# Mutating a minibinder against a bacterial aspartyl protease

The target is a bacterial aspartyl protease: MKKKELKIIGWREELSLPDLGGTDIKVKVDSGAKTSSLHAFDLESYSRLGVHFVKFNIHTVKKKREVSIPCKAKVLEYRNIKSSNGQVERRPVIETRVKLLDEVWIIELTLSNRDEMGFKMLLGREAIKNRFLINPGKSFYCNKKGVKK

The starting minibinder is: LEIGSRQYIFKDIDEEEEEEIAEEYGLVVIEDEEAVQRIKNYAIEEGALNFDISDADSSGFEYIDEETGELRYALYVRKDGRYELVLFE

Every structure here is a computed model of binder and target, and every outcome is a prediction rather than a measurement.

## 1. What does mutating the binder's Glu24 to Trp do?

Predicted affinity is lower than for the starting design. Glu24, on the first helix, forms a salt bridge with the target's Arg65 and a backbone hydrogen bond to its Lys63. The variant cannot be placed reliably, but a bulky, uncharged ring probably suits this basic patch less well than an acid.

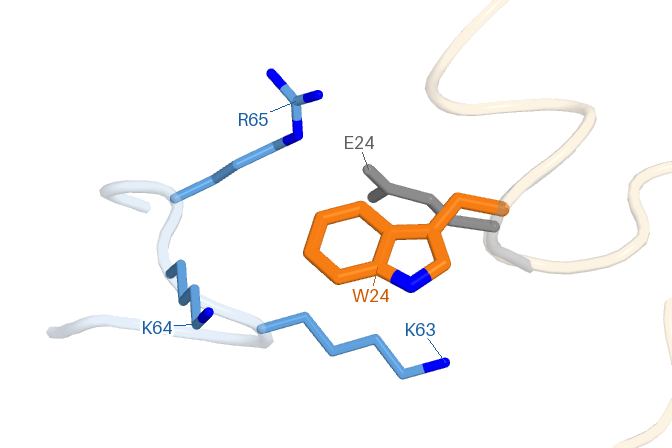
Glu24 to Trp, overlaid on the earlier pose near Lys63, Lys64 and Arg65, with the old side chain gray, the new one orange and target residues blue. Throughout, dashed lines are the polar contacts of just the one model drawn; the text follows the consensus of the predictions, so the two can differ.

## 2. How does the binder fare with Tyr8 to His and Glu46 to Phe?

The calculation disfavors the pair. Tyr8, on the first strand, hydrogen-bonds to the backbone of the target's Gly21 and rests against its Lys62, Val67 and Ile69. Glu46, on the second helix, only grazes the target's Lys72. Losing tyrosine's reach seems the likelier cause, though the mutations are not separated and the new pose is uncertain.

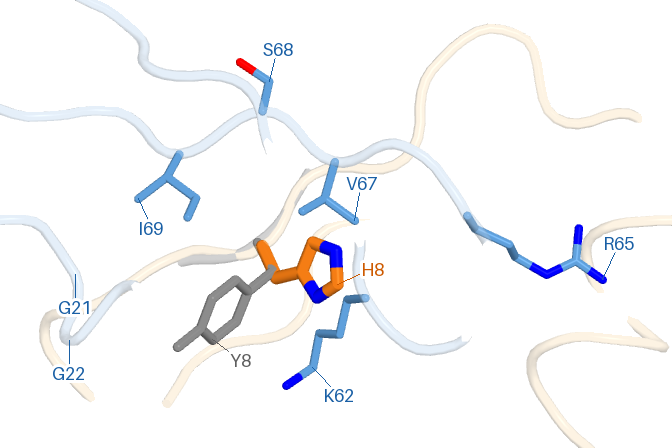
Tyr8 to His, overlaid on the earlier pose near the target's Gly21, Lys62, Val67 and Ile69.

## 3. What about Arg6 to Thr with Glu24 to Ile?

This variant is inferior by the score. Arg6, on the binder's first strand, hydrogen-bonds to the backbone of the target's Pro18, which threonine is probably too short to reach. Isoleucine also removes the charge facing the target's Arg65. Either loss could matter, and no dependable pose emerges.

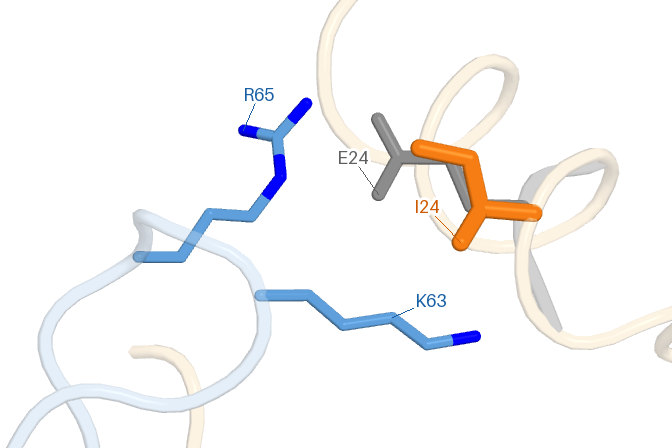
Glu24 to Ile, overlaid on the earlier pose beside the target's Lys63 and Arg65.

## 4. What happens when Ile9 changes to Tyr?

The mutation is predicted to be damaging. The binder's Ile9 pairs backbone to backbone with the target's Ser68 and lies against Ser68 and Pro70. The variant's placement is unclear, but branched isoleucine favors strands, and a large ring may disturb this pairing.

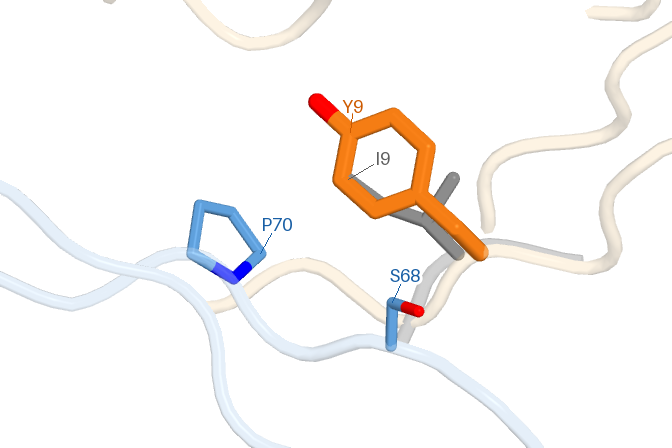
Ile9 to Tyr, with the target's Ser68 and Pro70.

## 5. How does Leu87 to Glu turn out?

Predicted affinity drops. Leu87, on the binder's fourth strand, merely brushes the target's Lys62. An acid could in principle pair with that lysine, but the model finds no convincing pose, and so slight a contact does not explain the result.

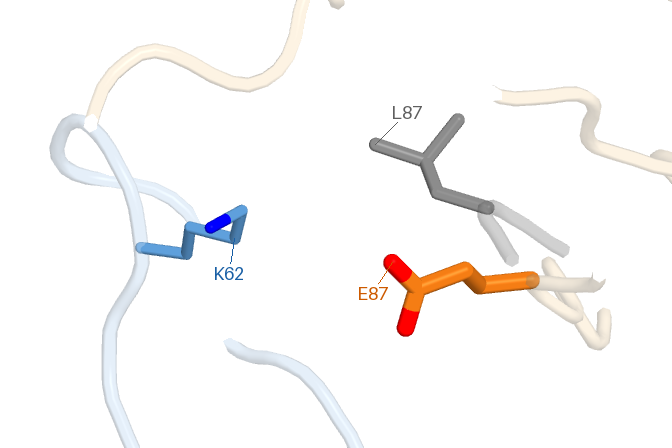
Leu87 to Glu, overlaid on the earlier pose near the target's Lys62.

## 6. What comes of Tyr8 to Ala and Ile21 to Val?

Together they are predicted to be deleterious. Alanine removes the ring and hydroxyl that engage the target, while valine shortens a first-helix side chain that leans on the target's Arg65. Both plausibly reduce contact, although the unresolved pose cannot show which matters more.

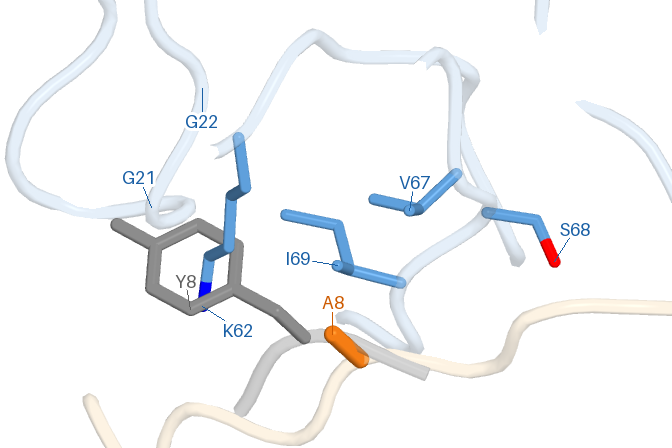
Tyr8 to Ala, with the target's Gly21, Lys62, Val67 and Ile69.

## 7. What is the effect of Ile21 to Arg?

The calculation disfavors it and leaves the binder's position uncertain. Isoleucine offers a nonpolar surface to the target's Arg65. Arginine would bring a like charge to that spot, so repulsion is a reasonable guess.

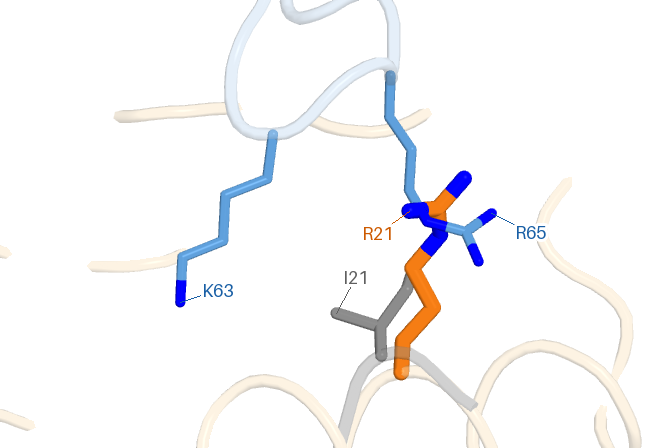
Ile21 to Arg, overlaid on the earlier pose near the target's Lys63 and Arg65.

## 8. What does Arg6 to Ala do?

Predicted affinity is lower. The binder's Arg6 reaches the target's Pro18 backbone and covers its Gly21, and a methyl group is unlikely to do either. No trustworthy pose results, but this single mutation suggests that the arginine itself contributes.

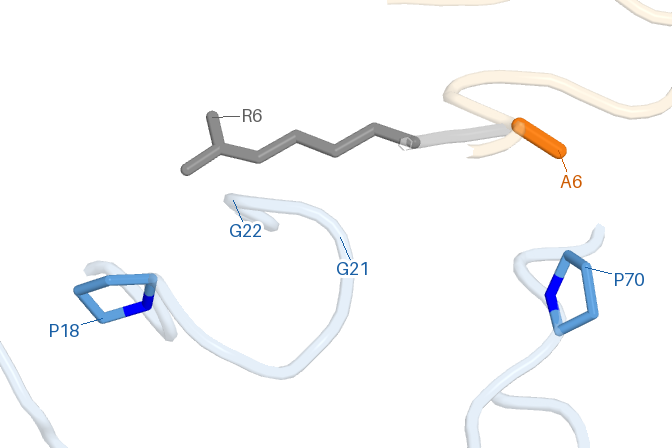
Arg6 to Ala, overlaid on the earlier pose near the target's Pro18, Gly21 and Pro70.

## 9. How does Phe10 to Trp compare?

It is inferior by the score. Phe10, on the binder's first strand, sits against the target's Arg65 and Val67. Tryptophan's double ring may be too wide here, though the model is too unsure of the pose to show a clash.

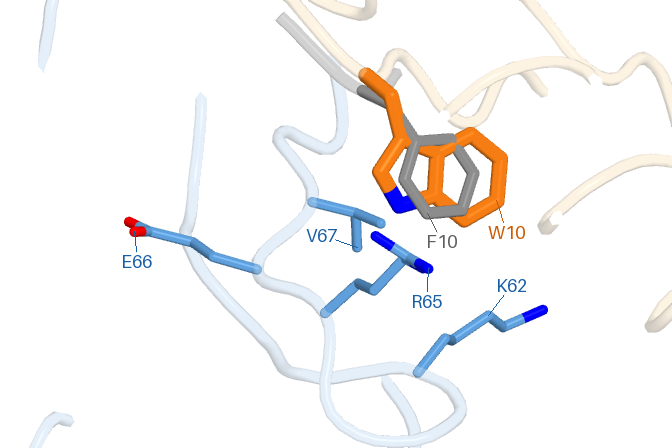
Phe10 to Trp, with the target's Lys62, Arg65 and Val67.

## 10. What follows from Gln7 to Met?

The mutation is predicted to be beneficial, and this variant replaces the start as the best design so far. Both side chains, on the binder's first strand, lie against the target's Pro70. With the partner unchanged, the gain may come from nonpolar methionine matching the proline ring better than an amide does.

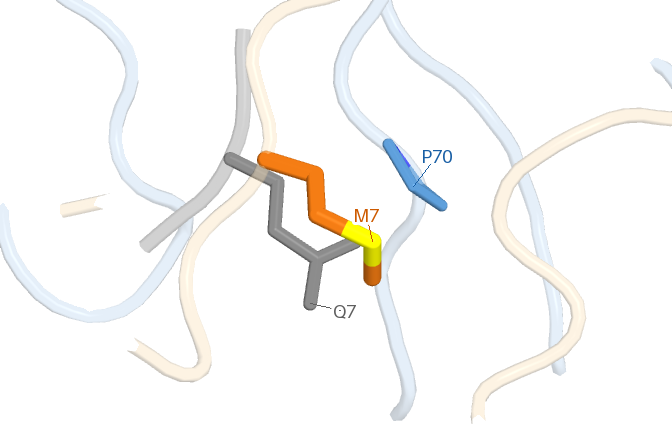
Gln7 to Met, beside the target's Pro70.

## 11. What does Glu24 to Lys bring?

Predicted affinity is much lower than for the Met7 design. There, the binder's Glu24 touches the target's Lys63 and forms a salt bridge with its Arg65. Reversing the charge probably turns attraction into repulsion, and the complex can no longer be modeled reliably.

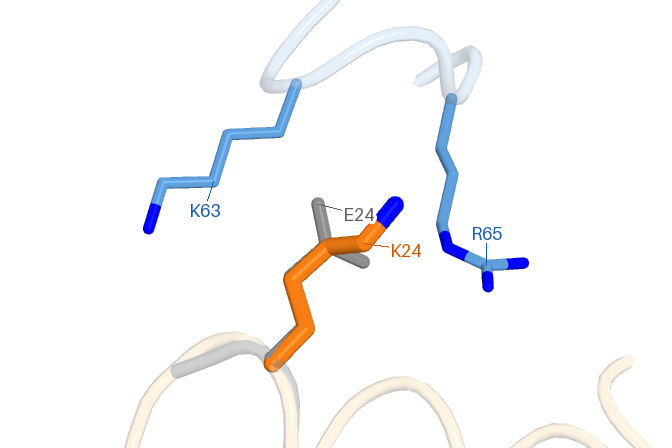
Glu24 to Lys, overlaid on the earlier pose near the target's Lys63 and Arg65.

## 12. How do Phe10 to Tyr and Glu24 to Asp fare together?

The calculation favors the pair, making this the best design so far. The binder's Tyr10 keeps the ring contacts with the target's Arg65 and Val67 and adds a hydrogen bond to its Lys62 backbone. Asp24 gives up the Arg65 salt bridge but stays against the target's Lys63, making a backbone hydrogen bond to it.

Elsewhere, the binder's Tyr25 loses touch with the target's Lys62, and the binder's Glu66 loses its salt bridge to Lys63. The new hydrogen bonds may outweigh these losses, but neither mutation can take the credit alone.

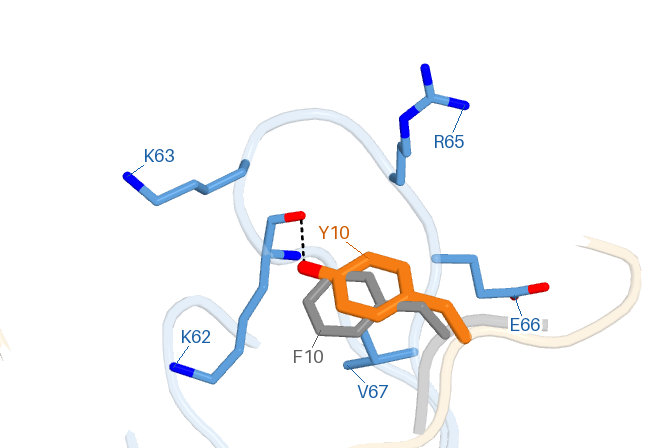
Phe10 to Tyr, with the target's Lys62, Arg65 and Val67.

## 13. What about Met7 to Glu with Tyr10 to Phe?

This combination is predicted to be highly damaging. Glutamate puts a charge where methionine meets the target's Pro70, and phenylalanine lacks the hydroxyl for bonding to its Lys62 backbone. Phe10 served in earlier designs, which casts suspicion on Glu7, but the two are not separated and the pose is unresolved.

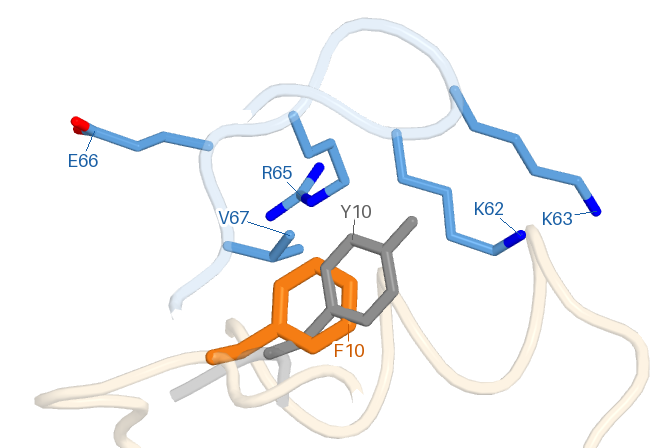
Tyr10 to Phe, with the target's Lys62, Arg65 and Val67.

## 14. What happens with Tyr8 to Ile and Tyr10 to Glu?

The variant is far inferior by the score. The binder loses both rings flanking the target's Val67, along with the hydroxyls that reach its Gly21 and Lys62 backbones. No credible pose remains, and an acid near the target's Arg65 apparently cannot compensate.

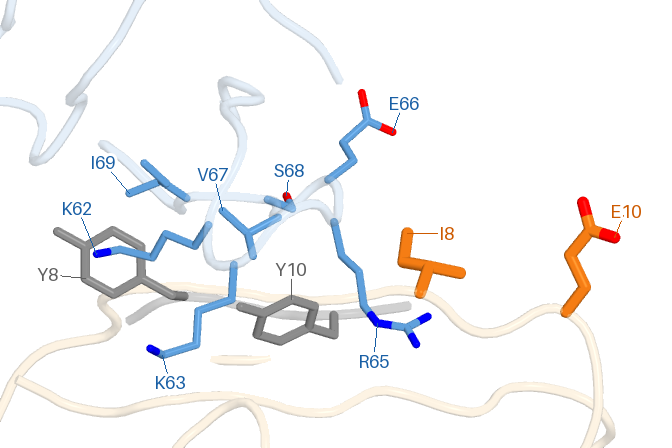
Tyr8 to Ile and Tyr10 to Glu, overlaid on the earlier pose near the target's Lys62, Arg65, Val67 and Ile69.

## 15. How does Met7 to Asn turn out?

Predicted affinity falls sharply, and the binder's placement becomes uncertain. Short, polar asparagine probably covers the target's Pro70 poorly. Together with the glutamine and glutamate variants, this suggests that position 7 prefers a long, nonpolar side chain.

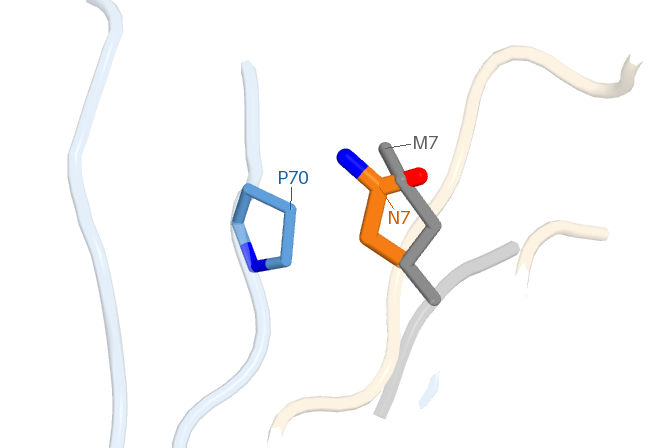
Met7 to Asn, beside the target's Pro70.

## 16. What do Glu19 to Lys and Tyr76 to Leu do?

The pair is predicted to be advantageous and is carried forward in the best design so far. Neither binder position, on the first helix and third strand respectively, consistently touches the target before or after. The binder's Lys11 now meets the target's Ser68, while Asp24 loses its backbone hydrogen bond to the target's Lys63. These shifts do not clearly explain the gain, which may be indirect.

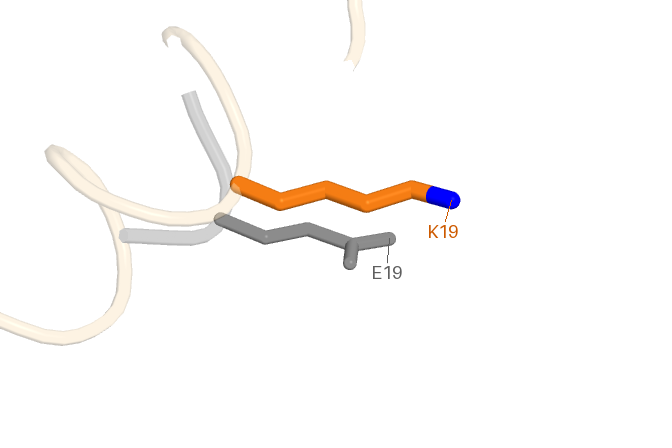
Glu19 to Lys, with no target residue close enough to draw.

## 17. What is the effect of Arg6 to Lys?

The calculation disfavors it. In the best design so far, Arg6 hydrogen-bonds to the backbones of the target's Pro18 and Asp19 and lies along its Leu20 and Gly21. Lysine keeps the charge but holds no lasting contact, suggesting that arginine's broad, hydrogen-bonding tip is what counts.

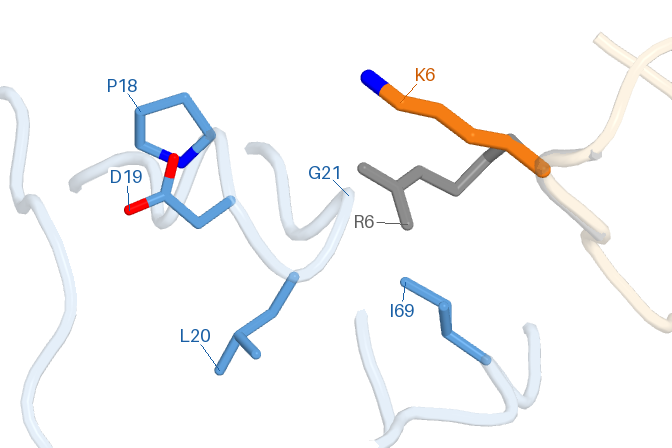
Arg6 to Lys, with the target's Pro18, Asp19, Leu20 and Gly21.

## What does this target want from a binder?

The best design overall is variant 16: LEIGSRMYIYKDIDEEEEKEIAEDYGLVVIEDEEAVQRIKNYAIEEGALNFDISDADSSGFEYIDEETGELRYALLVRKDGRYELVLFE

It carries Gln7 to Met, Phe10 to Tyr, Glu19 to Lys, Glu24 to Asp and Tyr76 to Leu. Its predicted affinity is much higher than the start's, and its interface is modeled with confidence.

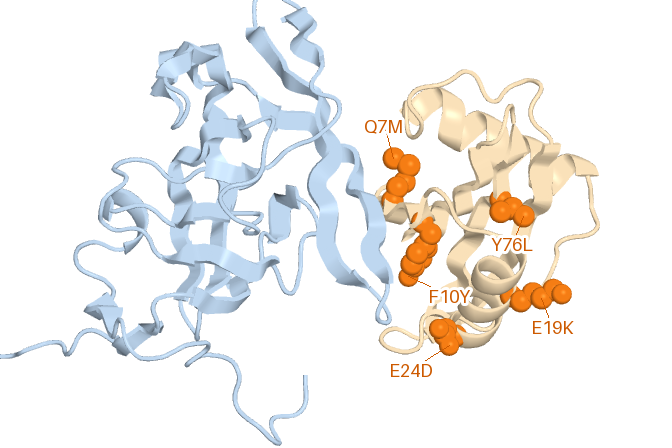
The final complex, with the target pale blue, the binder pale orange and side chains that differ from the start as orange spheres.

The predictions favor an interface carried by the binder's first strand. It needs arginine at 6 to reach the target's backbone at Pro18 and Asp19, methionine at 7 against Pro70, and isoleucine at 9, where the strand pairs with Ser68. Tyrosines at 8 and 10 flank the target's Val67 and hydrogen-bond to its backbone, though their individual contributions are not isolated.

Around the target's basic Lys62, Lys63 and Arg65, the models favor nonpolar Ile21 and an acid at binder position 24, supported by salt bridges from the binder's Glu20 and Glu89. They argue against positive charge at 21 or 24, shorter side chains at 6 or 8, polar ones at 7, glutamate at 87, and oversized rings at 9, 10 or 24.